A phenylalanine on a loop, a few residues along from a proline in a strand, was the landmark of this site on a DUF7718 domain-containing protein from Haloferacaceae. Arginines and a glutamate surrounded this nonpolar patch. The starting design was a helical minibinder of 64 residues.

Target sequence: MRGEDSPRDYDREFTTPLEFRVRRRIGYSHDHGMVTRFVVQLEYRFDDGWREVVRFDHDPEGEQDHDVTVEGVHMDVYRDGEKIRSPEIFPPMPANDALTSAEEHLTQHGERYIKRFEEWHDIRRNR

Starting binder sequence: MTLEEQYEKAKEELIKKFGLPPDSSAYKKVLEFFEDNIDDVKDLEFIKPAYKVAEKMVERMLAQ

In silico complex, binder last:
């Protein structure tokens, strides 16, 4: 949809609104009970659409060749529509566990990432 | 009733629940919230979570 390399469909996709102008998007595919691809990301609403805030993905056959079982679980951080860094958050692990770990990580830390993103973009909160 | 109509009804019910005046900040944010998320309404399973998020948003705004 709006990811840098997300033209391919996932077997399951769902979006969860988290707060004003903030949503979480999850997509994953599986084969015989094993997760083969996933994305978990936070998105922020601008007038012209949703933009990435942070993104976890597993796509070993994709252009970037992200494989969490080998490279660990990296979180792509976005600013001004571009990935500016990609720190390792978790060591290598099975894709099913990585998906769960990414979801839990955003539950625990997502508000901090959103606040930082808002500060980077001079977005005022009328809360 | 279509998904979009059910989503609009959820918005109207939220406005009614809190008695939001049309010129209030909470009313305007509710309108903006529902408009921002309308393209994600692909089944009924989205509508309840959306209502709950908007409800909590209004509760926080009114608690001030």
């Amino acid at each position: 949809m709006r990811g840098e390399d997300s033209p391919r469909d996932y077997d399951r996709e769902f979006t969860t609104p988290l707060e004003f102008r903030v949503r979480r998007r999850i997509g994953y595919s599986h084969d015989h009970g094993m997760v083969t691809r996933f994305v978990v990301q936070l998105e922020y609403r601008f007038d012209d659409g949703w933009r990435e805030v942070v993104r976890f993905d597993h796509d070993p056959e994709g252009e970037q060749d992200h494989d969490v079982t080998v490279e660990g679980v990296h979180m792509d951080v976005y600013r001004d529509g571009e990935k500016i860094r990609s720190p390792e958050i978790f060591p290598p692990m099975p894709a099913n566990d990585a998906l769960t770990s990414a979801e839990e990580h955003l539950t625990q830390h997502g508000e901090r990432y959103i606040k930082r993103f808002e500060e980077w973009h001079d977005i005022r909160r009328n809360r | 009733m279509t998904l979009e109509e059910q989503y609009e009804k959820a918005k109207e019910e939220l406005i009614k629940k809190f008695g939001l005046p049309p010129d209030s900040s909470a009313y305007k944010k509710v309108l903006e919230f529902f408009e921002d998320n309308i393209d994600d309404v692909k089944d009924l399973e989205f509508i309840k979570p959306a209502y709950k998020v908007a409800e909590k948003m209004v509760e926080r705004m009114l608690a001030q």

All structures and binding effects described here were computed, and would need confirming by experiment.

The binder's second helix laid K29, E32 and F33 against the target's F20, with F33 also reaching P17. Its E32, D36 and D40 formed salt bridges with the target's R21, R45 and R23, respectively. On the third helix, F46 met the target's P17, V53 lay along P17, L18 and E19, and M57 touched F20. Each variant carried mutations in the binder and was compared with the current lead, the best design up to that point.

## Variant 1: F46L and V53L

F46L with V53L scored far below the starting design. Both third-helix residues had touched the target's P17, and V53 also L18 and E19. The variant could not be placed reliably, so its contacts were unknown. Leucine kept both positions nonpolar, which suggested that shape mattered in at least one.

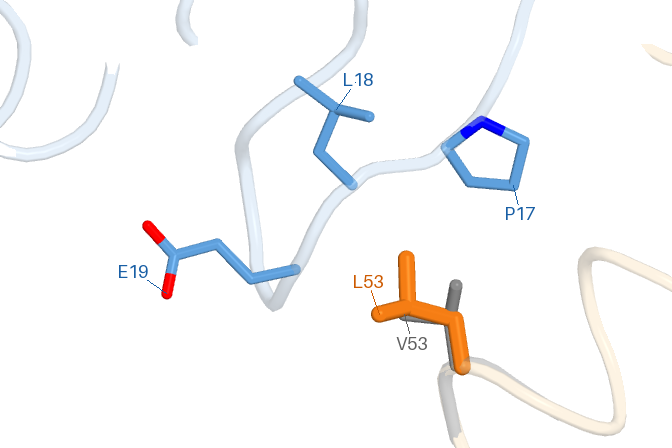
V53L near the target's P17, L18 and E19, with the variant laid onto the earlier pose (old side chain gray, new orange, target residues blue). Throughout, dashed lines are the polar contacts of just the one model drawn; the discussion ignores those that don't recur across predictions.

## Variant 2: K29R and D40N

Predicted affinity was lower with K29R and D40N. Arginine preserved the lysine's contact with the target's F20 and its hydrogen bond to the N126 backbone. Asparagine still touched the target's T15 but, being uncharged, gave up the salt bridge to R23, the likeliest source of the decline.

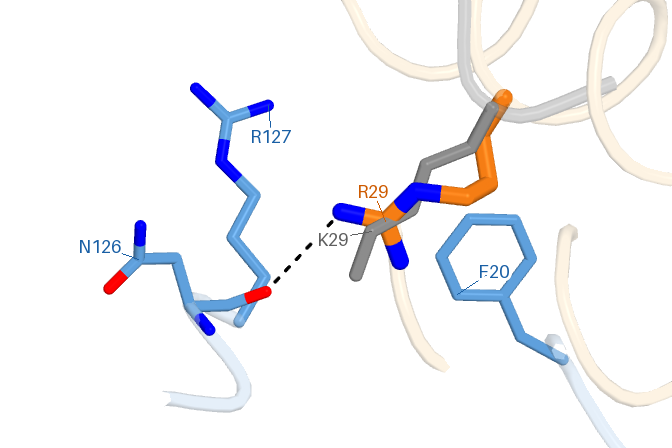
K29R beside the target's F20, N126 and R127.

## Variant 3: F46V and A50Q

The modelled interaction became far weaker with F46V and A50Q, and no dependable binding position emerged. F46 had rested on the target's P17, which A50 only grazed. Shrinking the first could have uncovered the proline, while a long polar glutamine could have crowded it.

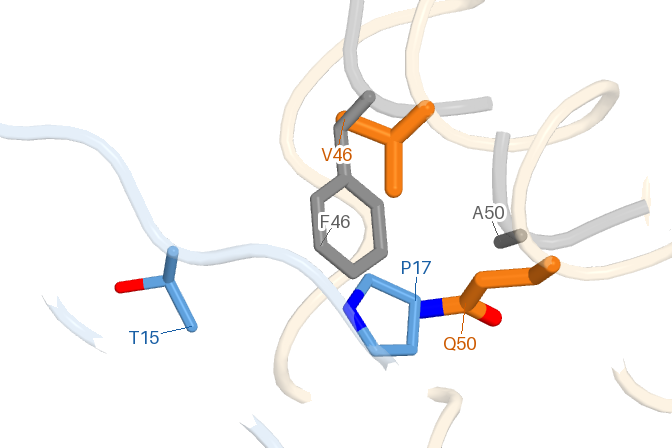
F46V and A50Q near the target's T15 and P17.

## Variant 4: K29F and F33L

Combining K29F and F33L gave far lower predicted affinity and left the binder's placement uncertain. Phenylalanine could not donate the side-chain hydrogen bond that K29 made to the target's N126 backbone, and leucine removed the ring that had spanned P17 and F20. Either change might have been responsible.

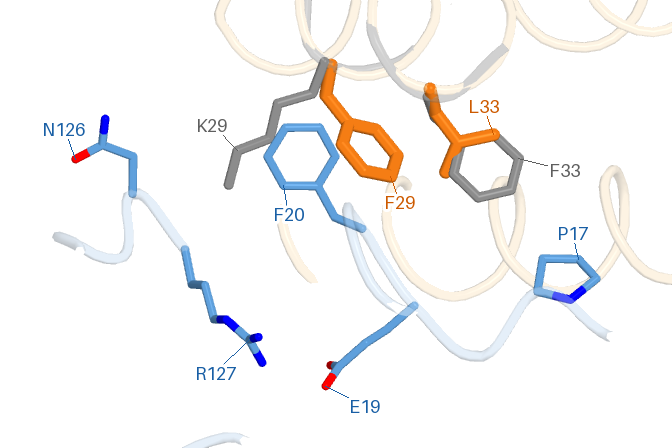
F33L and K29F near the target's P17, E19, F20, N126 and R127, with the variant laid onto the earlier pose.

## Variant 5: P49L

P49L scored far above the starting design. The third-helix proline had only brushed the target's P17, whereas leucine settled against both T16 and P17. Its longer nonpolar side chain probably covered more of the strand, and restoring a backbone NH may also have steadied the helix. This variant became the current lead.

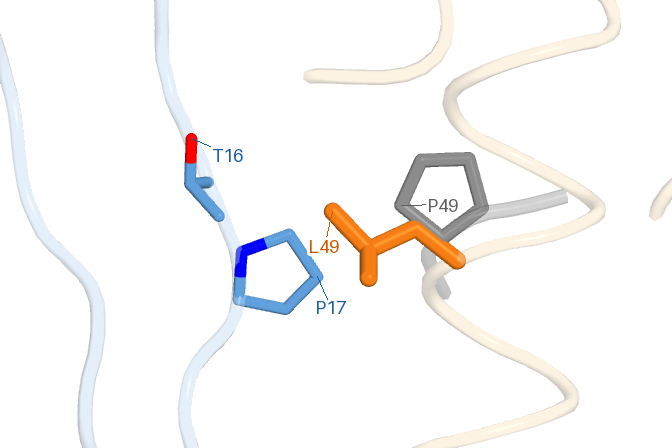
P49L beside the target's T16 and P17.

## Variant 6: F33H and D40N

With F33H and D40N, the modelled interaction was far weaker than in the current lead. The smaller, more polar histidine kept contact with the target's F20 but lost P17. N40 gained a hydrogen bond to the target's T15 while losing the R23 salt bridge, so both nonpolar packing and charge pairing had been reduced.

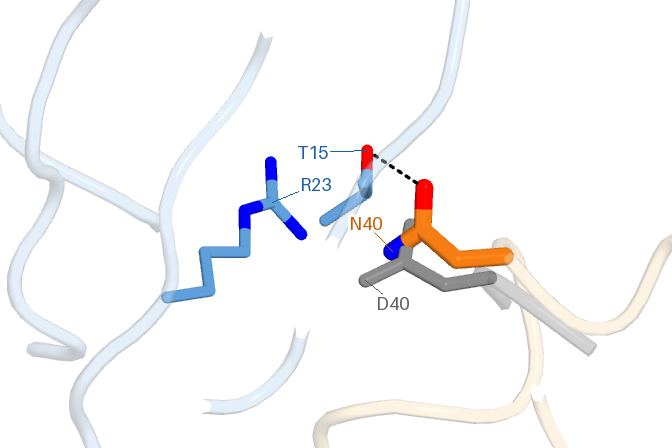
D40N beside the target's T15 and R23.

## Variant 7: E32D and V53A

E32D plus V53A scored below the current lead. Aspartate still touched the target's F20 but, one methylene shorter, no longer paired with R21. Alanine retained the target's L18 and lost E19. New contacts from the binder's F33 to E19 and F46 to T15 apparently did not compensate.

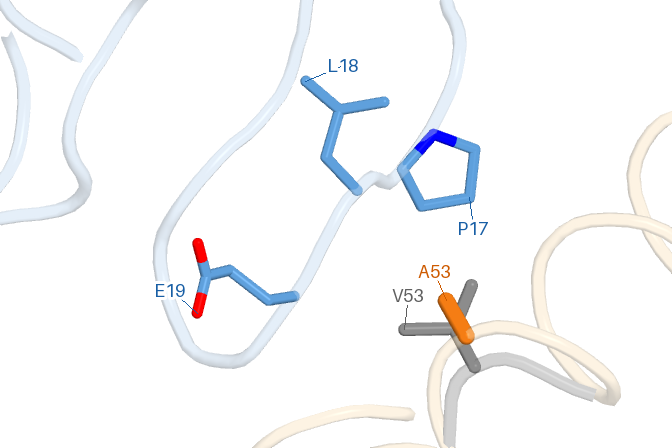
V53A near the target's P17, L18 and E19.

## Variant 8: F46Y

F46Y left predicted affinity about the same. Tyrosine lay against the target's P17 as phenylalanine had, and its hydroxyl found no hydrogen-bond partner on the target. The shared aromatic ring seemed to be what counted, and the current lead kept F46.

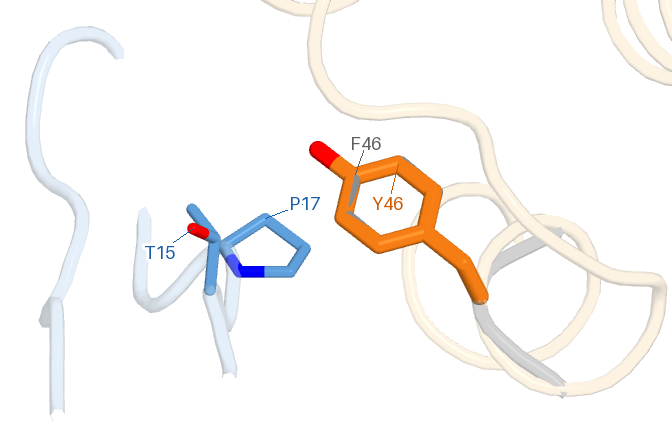
F46Y near the target's T15 and P17.

## Variant 9: F46L and R60K

The pair F46L and R60K made the modelled interaction far weaker, with no trustworthy arrangement of the complex. The binder's R60 had sat near the target's like-charged R127, and lysine kept that positive charge. Suspicion fell more on losing the ring against the target's P17, as in variants 1 and 3, although F46L was never tested alone.

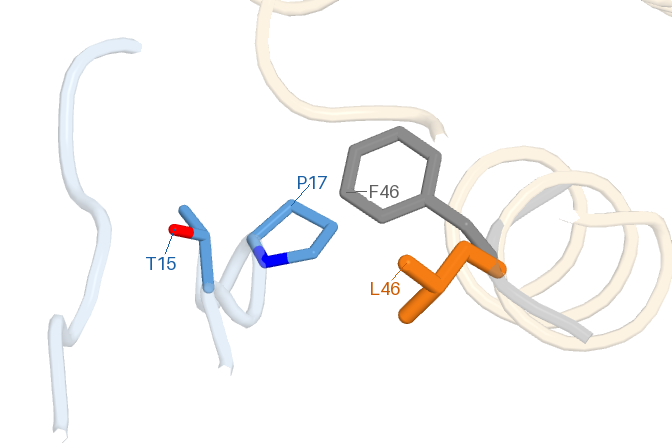
F46L near the target's T15 and P17, with the variant laid onto the earlier pose.

## Variant 10: K29N and E59K

Predicted affinity was higher with K29N and E59K, and both were carried forward. Asparagine touched the target's F20 as lysine had, while position 59 made no lasting target contact in either form. The binder's R60 no longer sat near R127, but that had also happened in variants 6 to 8 without a gain. The contacts did not explain the improvement.

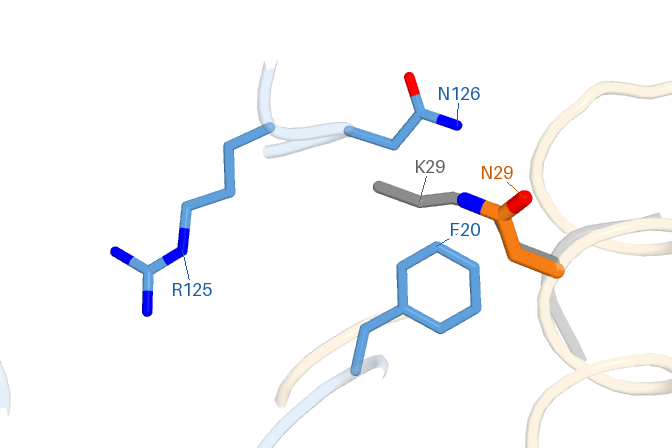
K29N near the target's F20, R125 and N126.

## Variant 11: K16E

K16E scored about level with the current lead and was not kept. Neither lysine nor glutamate at this first-helix position made persistent contact with the target, consistent with a charge reversal that had little effect.

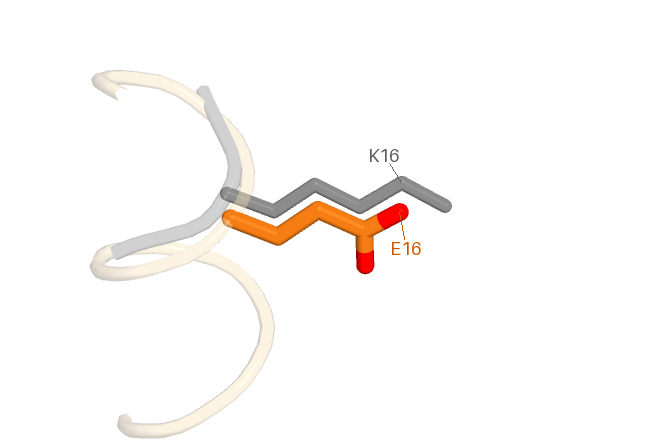
K16E, with no target residue close enough to be drawn.

## Variant 12: D40H and V53K

D40H together with V53K gave far lower predicted affinity, and the binding geometry could not be established. Histidine removed the carboxylate that had paired with the target's R23. Lysine put a long, charged side chain where compact valine had fitted against the target's L18 and E19, and any attraction to E19 was evidently insufficient.

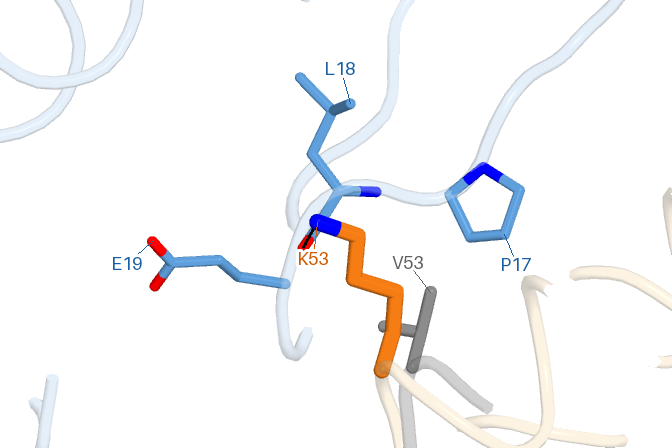
V53K near the target's P17, L18 and E19.

## Variant 13: E4K and E32Q

The modelled interaction grew stronger with E4K and E32Q, and this variant became the current lead. Position 4, on the first helix, stayed clear of the target. Glutamine kept contact with the target's F20 but lost the R21 salt bridge, so that bridge was dispensable here.

Elsewhere, the binder's N37 gained contact with W50, F46 reached T15, and R60 formed a salt bridge with E19, while L49 lost T16. This resettling may have produced the gain, but neither mutation could be credited alone.

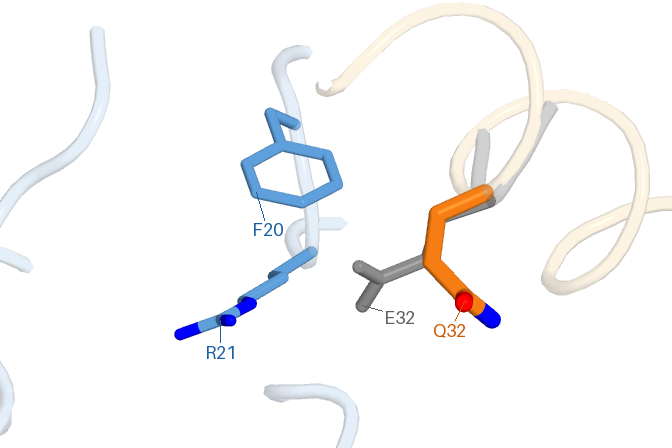
E32Q beside the target's F20 and R21.

## Variant 14: D36M and V53F

D36M with V53F scored far below the current lead and yielded no reliable complex. Methionine could not reproduce the aspartate's salt bridge with the target's R45. Phenylalanine may also have been too bulky for the space that valine occupied against the target's L18 and E19.

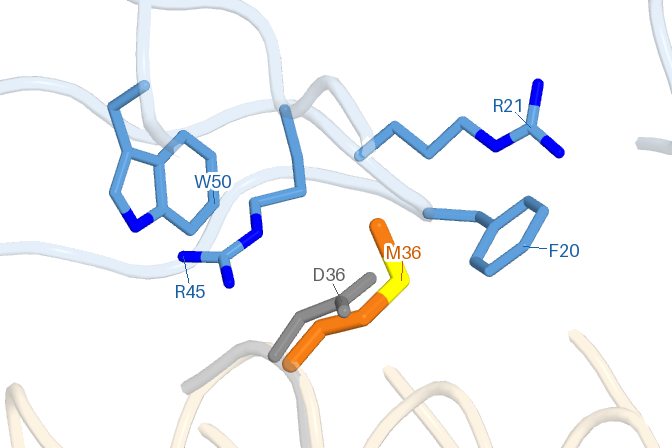
D36M near the target's F20, R21, R45 and W50, with the variant laid onto the earlier pose.

## Variant 15: F33A

F33A alone made predicted affinity far lower. The phenylalanine had bridged the target's P17 and F20, whereas alanine only skimmed F20. The binder's D40 also lost contact with T15, and a new hydrogen bond from N37 to R23 and renewed contact between L49 and T16 did not make up the difference. This was the clearest evidence that position 33 anchored the nonpolar patch.

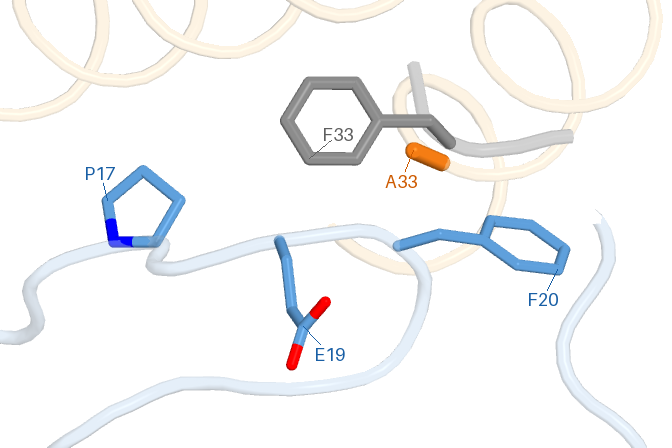
F33A near the target's P17, E19 and F20.

## Variant 16: N29A and D40M

Introducing N29A and D40M weakened the modelled interaction greatly. In the current lead, N29 touched the target's F20 and hydrogen-bonded to the N126 backbone; alanine lost the bond and scarcely reached the ring. Methionine lay against the target's T15 and R23 without a salt bridge. The binder's N37 and F46 also lost W50 and T15, respectively, suggesting a wider loosening.

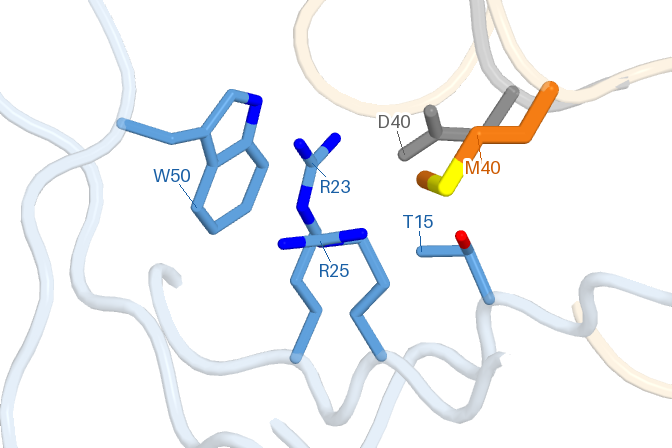
D40M near the target's T15, R23, R25 and W50.

## Variant 17: D36I and R60Q

The variant carrying D36I and R60Q scored below the current lead. Isoleucine contacted the target's R21, R45 and W50, but the R45 salt bridge was gone, as was the contact between the binder's N37 and W50. Q60 gave up the bridge to the target's E19 and only grazed R127. Broader packing and a new hydrogen bond from the binder's Q32 to R21 seemingly could not replace the lost charge pairs.

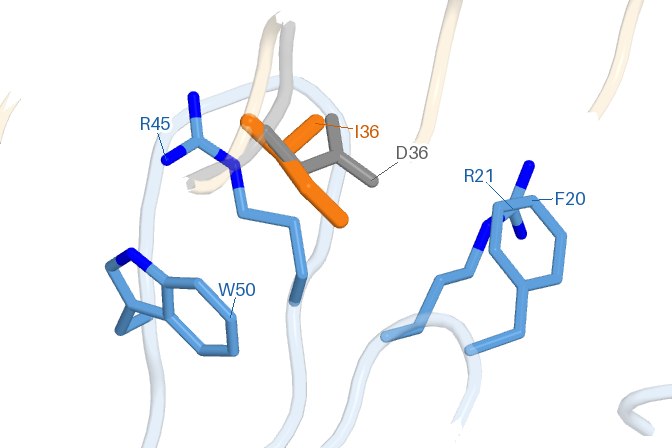
D36I among the target's F20, R21, R45 and W50.

## Variant 18: F46Y and V53Y

Predicted affinity was far lower for F46Y with V53Y, and the binder adopted a different pose. Y46 left the target's T15 and P17 for R12, F14 and a hydrogen bond to the E13 backbone. Y53 left L18 and E19 for F14, I26 and a hydrogen bond to E103. Because F46Y alone had been neutral in an earlier lead, excess bulk at position 53 was the likelier cause.

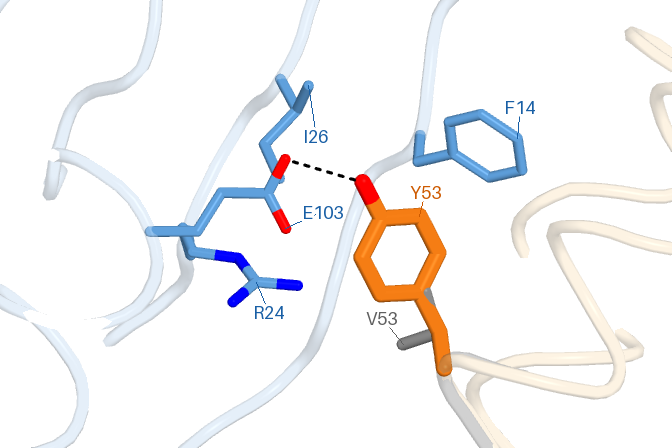
V53Y near the target's F14, R24, I26 and E103, with the old binder laid onto the new pose.

## Variant 19: D36E and L49E

D36E and L49E produced a far weaker modelled interaction. E36 still touched the target's R45 but made no salt bridge despite keeping its charge, perhaps because the extra length misplaced the carboxylate. E49 made only glancing contact with the target's P17, a nonpolar ring poorly suited to a charged neighbor. The binder's N37 also lost W50.

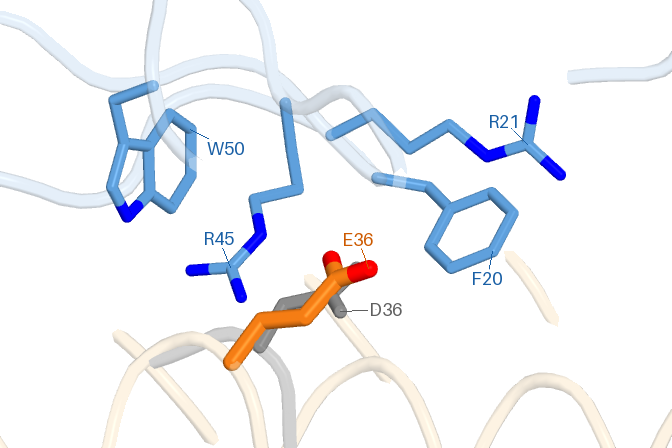
D36E near the target's F20, R21, R45 and W50.

## The final design

Variant 13 was the best design overall, carrying E4K, K29N, E32Q, P49L and E59K. It scored far above the starting design, and its interface was predicted with confidence.

Final binder sequence: MTLKEQYEKAKEELIKKFGLPPDSSAYKNVLQFFEDNIDDVKDLEFIKLAYKVAEKMVKRMLAQ

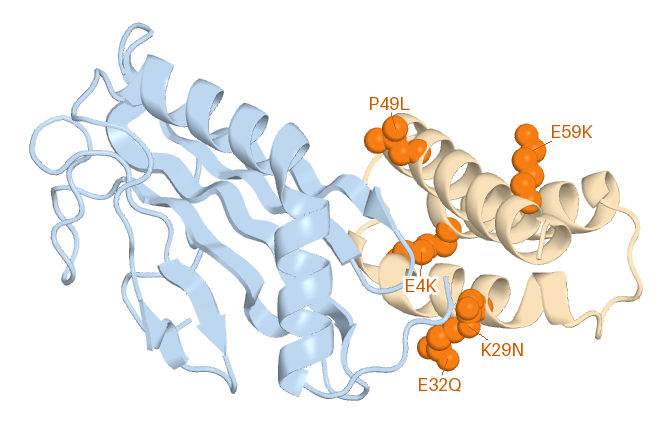
The whole final complex, with the target pale blue, the binder pale orange and the side chains that differ from the start as orange spheres.

The predictions favored nonpolar cover for the target's P17 and F20: phenylalanine at binder position 33, an aromatic ring at 46 and leucine at 49, with M57 also touching F20. The clearest support came from the single mutations at 33 and 49. Compact valine appeared to suit position 53, against the target's L18 and E19, since every replacement scored lower, though always alongside another mutation.

Around this core, the predictions favored aspartates at binder positions 36 and 40, paired with the target's R45 and R23. The final model also placed the binder's K56 and R60 against E19, and N37 against W50. Neutral amides served beside the target's F20, with Q32 touching the ring and N29 also bonding to the N126 backbone.

The changes to avoid, on this computed evidence, were shrinking the rings at binder positions 33 and 46, putting bulk or charge at 53, placing an acid at 49, and trading the aspartate salt bridges for nonpolar contact.